A nanobody against a Dysgonomonas DUF3347 protein

How does a binder grip a helical surface where aromatic rings and small alanines lie right beside charged and polar groups? Covering the nonpolar parts is favorable, but each polar group that loses its water needs a new partner. That is the problem posed by our target, a DUF3347 domain-containing protein from Dysgonomonas. The structures here are predicted, and every shift in binding is computed from them rather than measured.

The target sequence: MKRLLILFVAVLGLGASSYAQNDYDVLWVLNNKSTFETVAEYVNATSNQKEYMRAIFYDSIEKLKSALIDNDKEAAEKALFFNLANVRSVLSEKQYRKYLTILNTTINDQQGKYMASK

The starting nanobody: EVQLVESGGGVVQPGGSLRLSCAASGFTIGDYIMYWYRQAAGIERELIASISSSGKTTYVDSVKGRFTISRDNSENTMYLQMNSLRAEDTGLYYCAKPYYDWRRLRSTLDFDLYWGQGTLVTVSS

The two are predicted to dock like this:
Amino acid sequence: MKRLLILFVAVLGLGASSYAQNDYDVLWVLNNKSTFETVAEYVNATSNQKEYMRAIFYDSIEKLKSALIDNDKEAAEKALFFNLANVRSVLSEKQYRKYLTILNTTINDQQGKYMASK
Amino acid sequence: EVQLVESGGGVVQPGGSLRLSCAASGFTIGDYIMYWYRQAAGIERELIASISSSGKTTYVDSVKGRFTISRDNSENTMYLQMNSLRAEDTGLYYCAKPYYDWRRLRSTLDFDLYWGQGTLVTVSS
């Protein structure tokens, strides 16, 4: 397992709480330039794939913001799945496995820190 | 029911132009990132262009400056304007929308795209 090392943490979930409570809160972590570059490097994305991913990440976070303004948790979850589905369309199968690994590791780490902070 | 119908393919000489259309039904095209793929005989499909819900466009290097993706939300239709066509642009062109079962995307490696039957573009001298 890579230690992507979840340094993403420093970036934030600033919108809601000190750490992610919900799976979709990972989108805030991904909405950091340094974190994005680390993820792209980990999955070995090509320059073209990175371009597609930037557009996907932008749309994902805009959908999340909209959902949270409306207090619509279901729509917020759909923003995460929008991200996953579109990244799957851009990345190869092997790259996507790495993407899922880094995302699930980040989600689990954020939720673990949230639970520890209560 | 989701449907995507590509049209506008044909035979054209090198340097020529074609405009492909992708008529969508069963969903609102502007809510999704939409993709154009092409597939030459014996080769895996290639993602060549996308347009995001905000209208941001992205292209593979081999088509930049020659192809333009766009959409008309009132017609629920996406387009691919292809200029300065080359022999290597020959292939079957698909528009695509990601398919997802939202609970399975985190744990499964098997995805499909919704795409149509494609429209054939032949660039020959």

Residues are numbered sequentially along each chain, not by an antibody scheme. The nanobody's CDR2 and nearby framework face the target from Asn48 to Asp59, CDR3 reaches the region of target Phe81 and Ala85, and CDR1 bridges the two. We build each mutant from the best design so far, the reference, and compare it with that design.

We begin in CDR2 with K56I, where the lysine rests against target Ala55. Predicted binding is much stronger. Isoleucine keeps that contact and adds target Tyr58, while binder Ser54 also meets Tyr58 and gains a backbone hydrogen bond to target Asp59. Some contacts around target Ala85 and Asn86 are lost, but better nonpolar packing probably outweighs them. This mutant becomes the reference.

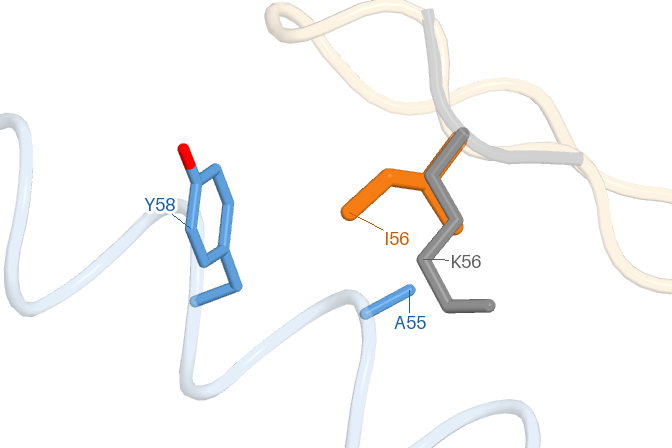
K56I beside target Ala55 and Tyr58, with the old side chain gray, the new one orange and target residues blue. In every panel, a dashed line is a polar contact in that particular model; some don't hold up in repeat predictions, and the text doesn't count them.

In CDR1, Y35V replaces a tyrosine that hydrogen bonds to target Asn86 and touches Ser89. Predicted affinity is far lower, and the complex cannot be modelled with confidence. Valine presumably lacks both the reach and the polar tip for this job.

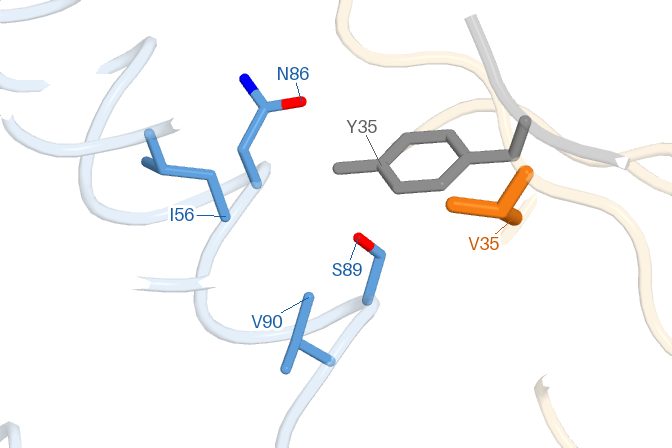
Y35V with target Ile56, Asn86, Ser89 and Val90.

I56V takes one carbon from the isoleucine lying against target Ala55 and Tyr58. This mutant is expected to be a much weaker binder. There is no reliable pose to inspect, but valine may be too short to span both residues.

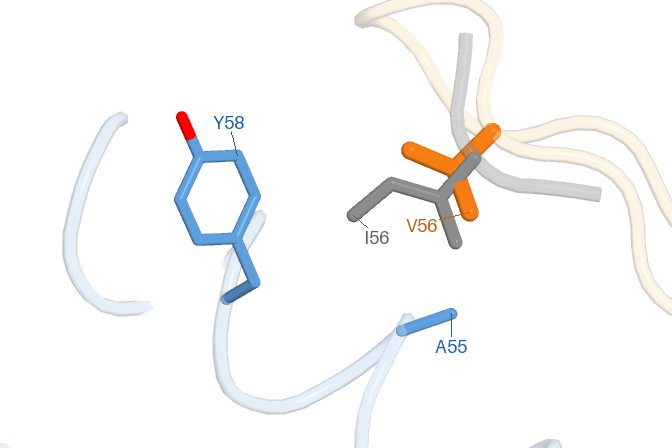
I56V with target Ala55 and Tyr58.

Also in CDR2, S50V changes a serine that sits against target Tyr52. The change is predicted to be very damaging, and the binding geometry becomes uncertain. Perhaps there is no room for a branched side chain beside that ring.

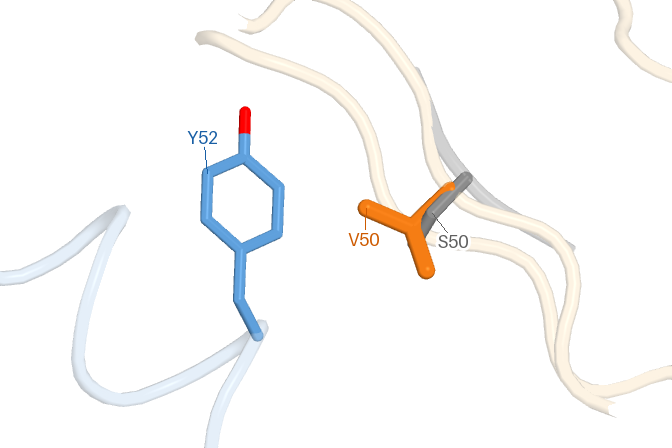
S50V next to target Tyr52.

Now to CDR3 and P98V, where the proline only grazes target Asn86 and Ser89. Predicted affinity is higher. Valine settles against target Ala85 and Asn86, likely filling space that proline leaves open. We carry it forward, so the reference holds K56I and P98V.

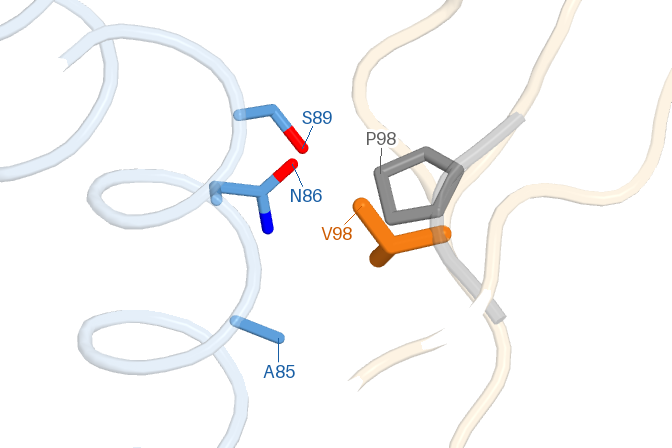
P98V with target Ala85, Asn86 and Ser89.

V98L and F111L come together in CDR3. The valine contacts target Ala85 and Asn86, and the phenylalanine covers target Leu84, Ala85 and Arg88. Predicted binding is weaker. Leu98 adds target Ser89 and binder Leu109 picks up target Tyr96, but Leu111 lets go of Leu84. Crowding at one position or lost packing at the other could be responsible.

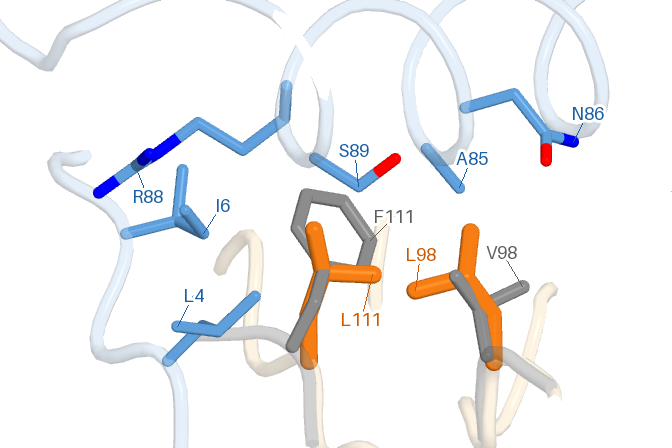
V98L and F111L with target residues including Ala85, Asn86, Arg88 and Ser89.

V98I, on its own, adds one carbon to the valine facing target Ala85 and Asn86. We expect a weaker binder. Isoleucine touches the same partners, and binder Phe111 even gains target Leu5, so the contacts do not explain the loss. A tight fit is one possibility.

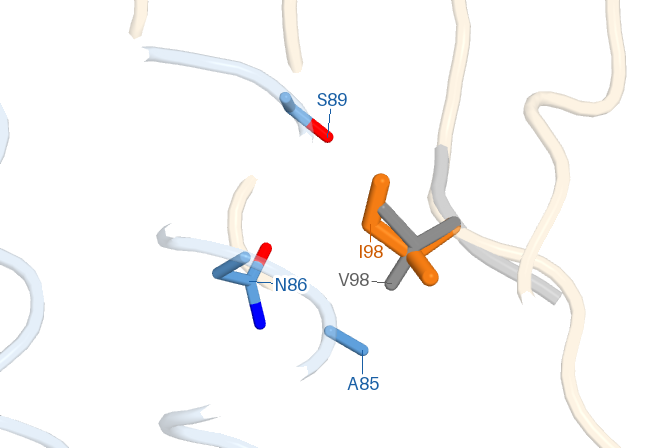
V98I with target Ala85, Asn86 and Ser89.

Y35F removes the hydroxyl from the tyrosine that hydrogen bonds to target Asn86. Predicted affinity is lower. The ring lies against target Ser89, and binder Asp61 gains a backbone hydrogen bond to target Asn48, but the bond to Asn86 is gone. That suggests the hydroxyl itself contributes.

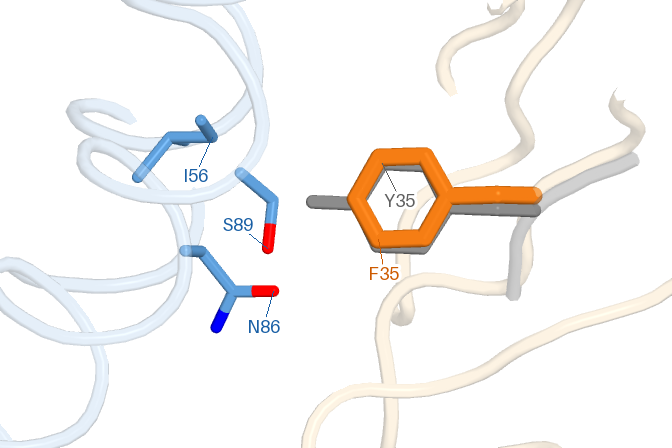
Y35F with target Ile56, Asn86 and Ser89.

V98W puts an indole where valine meets target Ala85 and Asn86. Here predicted binding is much weaker. Tryptophan keeps both partners, reaches target Arg88 and Ser89, and hydrogen bonds to Ser89 and the Ala85 backbone. More contacts need not mean a better fit: accommodating that bulk may strain the surrounding interface.

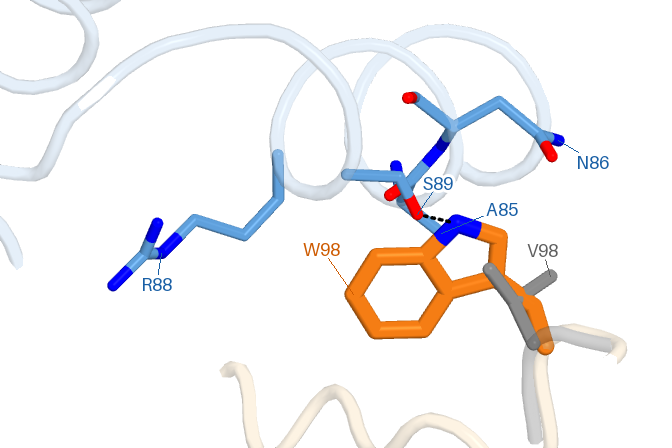
V98W with target Ala85, Asn86, Arg88 and Ser89.

With Y35S, the tyrosine bonded to target Asn86 gives way to a small alcohol. This is predicted to be damaging. Serine makes no lasting contact, and binder Trp102 loses target Glu77. A hydroxyl apparently needs the ring to carry it to Asn86, though the contacts do not tell us why serine costs less than valine.

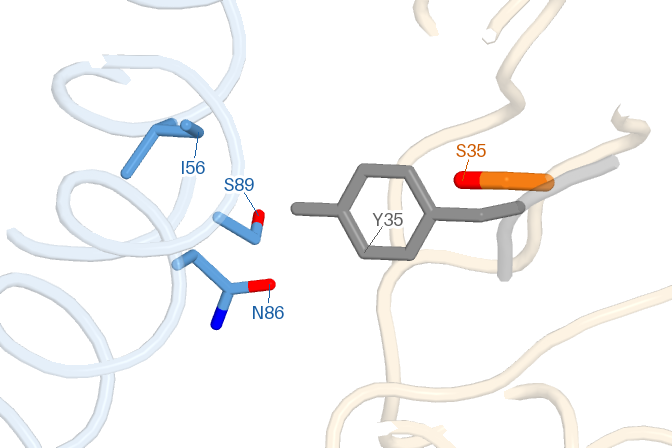
Y35S with target Ile56, Asn86 and Ser89.

Y59M changes a CDR2 tyrosine whose backbone hydrogen bonds to target Asn48. Predicted affinity is about the same. Methionine keeps that bond, the backbones of binder Ile48 and Ala49 bond to target Tyr52, and binder Val60 touches Asn48. A contact made through the backbone probably depends little on the side chain. The reference keeps its tyrosine.

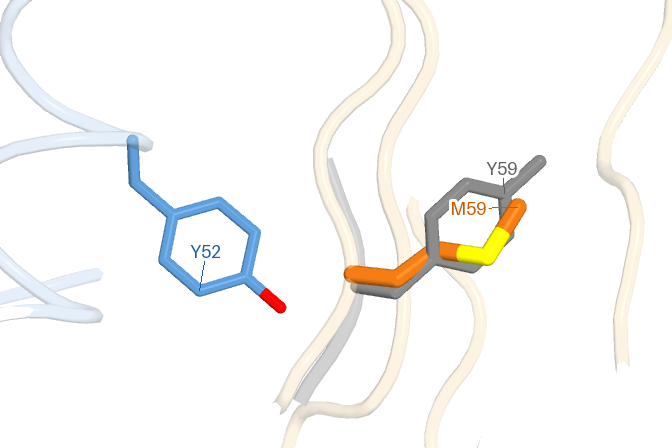
Y59M near target Tyr52.

Y100T and W102Q exchange two CDR3 aromatics for polar residues. The tyrosine rests on target Ala85, and the tryptophan on target Glu74, Glu77, Lys78 and Phe81. The mutant is expected to be a weaker binder. Thr100 has no persistent partner and Gln102 only brushes Phe81, although binder Ile48 and Val60 gain backbone bonds to target Tyr52. Lost packing is the likely cause, but we cannot divide it between the changes.

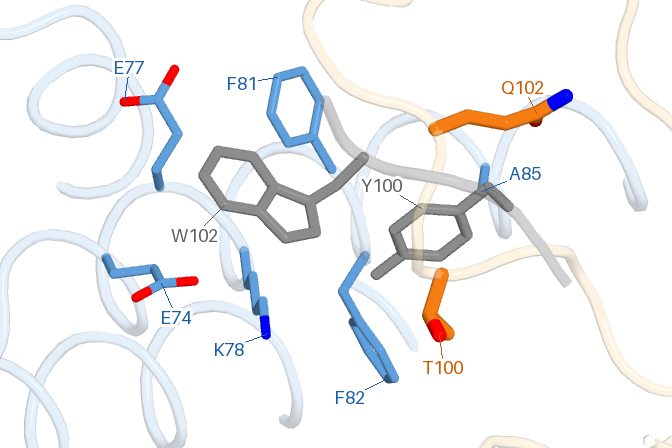
Y100T and W102Q with target Glu74, Glu77, Lys78, Phe81, Phe82 and Ala85.

Next we pair D31E in CDR1 with S52N in CDR2. The aspartate's backbone hydrogen bonds to target Lys63, and the serine bonds to target Asp59. The pair is predicted to be tolerated, with no clear gain. Both bonds survive, and Asn52 adds packing on target Ala55 and Asp59 and a bond to the Ala55 backbone. Losses may offset this, as binder Ser54 gives up its backbone bond to Asp59 and binder Trp102 leaves target Glu77.

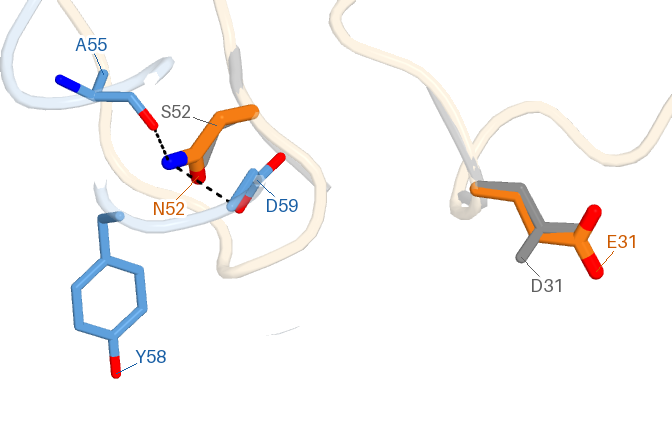
D31E and S52N, with target Ala55, Tyr58 and Asp59.

What about S52N alone, replacing the serine bonded to target Asp59? Predicted binding is essentially unchanged. Asparagine makes the same contacts as in the pair, while binder Ile56 slips off target Ala55, so it may simply trade one interaction for another. By comparison, D31E looks neutral too. Neither is carried forward.

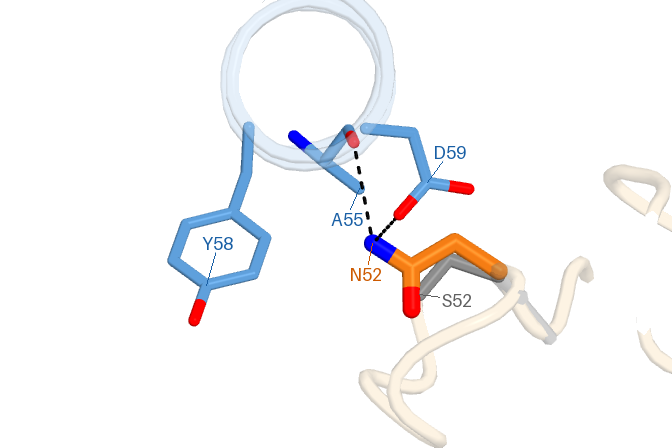
S52N with target Ala55, Tyr58 and Asp59.

In CDR3, V98D replaces the valine on target Ala85 and Asn86, and R103W replaces an arginine with no consistent target contact. Predicted affinity is much lower, and no trustworthy pose emerges. Burying a carboxylate against alanine is a plausible penalty, but the new tryptophan may contribute as well.

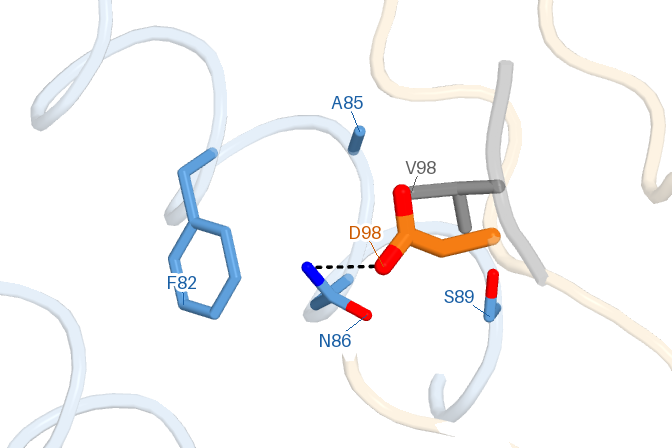
V98D with target Phe82, Ala85, Asn86 and Ser89.

S50Y offers an aromatic ring where serine touches target Tyr52. We expect a far weaker binder. The nanobody cannot be placed confidently, just as with valine here, and together these mutants suggest that the position needs a small residue.

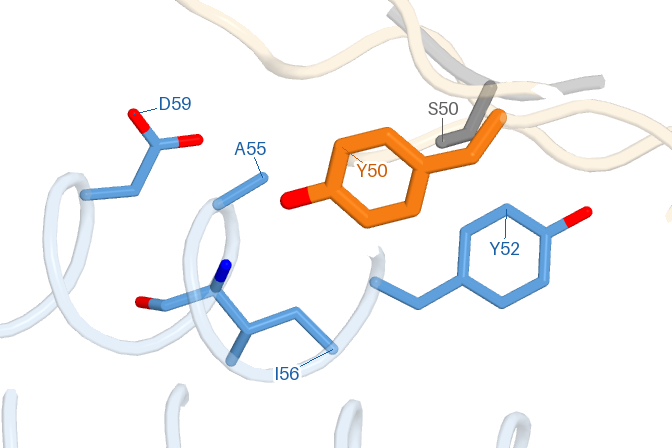
S50Y with target Tyr52, Ala55, Ile56 and Asp59.

I56Y brings a ring to the position where isoleucine spans target Ala55 and Tyr58. Predicted binding is weaker. Tyrosine holds Ala55 but misses Tyr58, while binder Phe111 gains target Tyr96. Isoleucine seems to match this patch in shape better than lysine, valine or tyrosine.

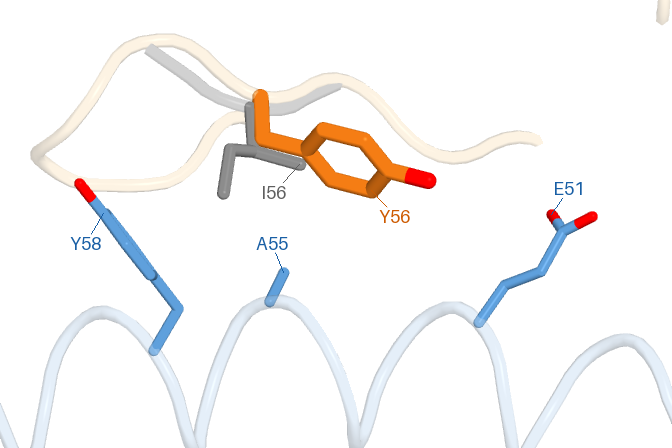
I56Y with target Glu51, Ala55 and Tyr58.

W102K and T108F both lie in CDR3. The tryptophan contacts target Glu74, Glu77, Lys78 and Phe81, while the threonine has no regular partner. The pair is predicted to be advantageous and enters the reference. Lys102 still touches Glu77 and Phe81, and forms a salt bridge with Glu77. Phe108 nestles among target Ala16, Tyr19, Phe81, Leu84, Tyr96 and Leu100. Binder Leu105 also gains target Ala16, and the backbones of binder Ala49 and Leu109 bond to target Tyr52 and Arg88, respectively. Filling a hydrophobic hollow and pairing charges could both help, but neither change is tested alone.

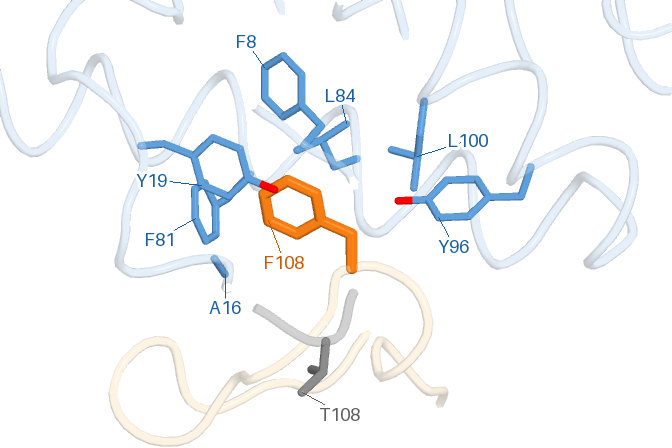
T108F with target Phe8, Ala16, Tyr19, Phe81, Leu84, Tyr96 and Leu100.

The best design overall thus carries K56I, P98V, W102K and T108F. Its interface is modelled with confidence, and its predicted binding is much stronger than that of the starting nanobody.

Its sequence: EVQLVESGGGVVQPGGSLRLSCAASGFTIGDYIMYWYRQAAGIERELIASISSSGITTYVDSVKGRFTISRDNSENTMYLQMNSLRAEDTGLYYCAKVYYDKRRLRSFLDFDLYWGQGTLVTVSS

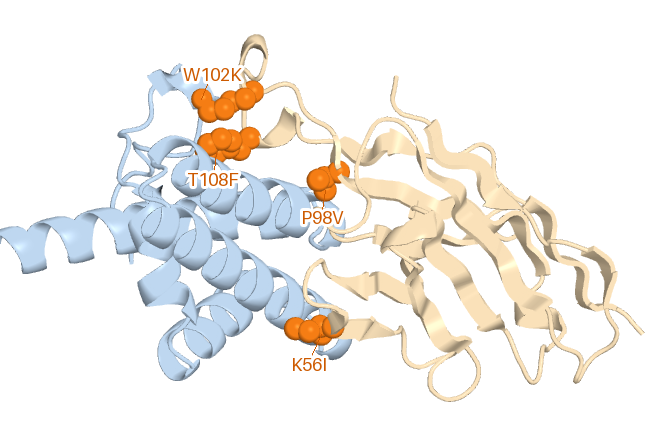
The final complex, with the target pale blue, the binder pale orange and the side chains changed from the start as orange spheres.

So what does this target want? In CDR2, the predictions favor isoleucine at 56 across target Ala55 and Tyr58, a small serine at 50 against target Tyr52, and hydrogen-bonding residues around target Asp59. In CDR1 they favor tyrosine at 35, with both ring and hydroxyl, reaching target Asn86. In CDR3 they favor a compact valine at 98 on target Ala85 and Asn86, and, as a pair, lysine at 102 by target Glu77 and phenylalanine at 108 among the target's nonpolar side chains. Binder Tyr100 and Phe111 complete that packing, though neither is changed in isolation.

The predictions tolerate the changes tried at binder positions 31, 52 and 59, where the existing hydrogen bonds survive. They argue against enlarging 50, trimming 35, putting a shorter or aromatic residue at 56, going beyond valine's size at 98 or probably placing a charge there, and swapping both aromatics at 100 and 102 for smaller polar residues.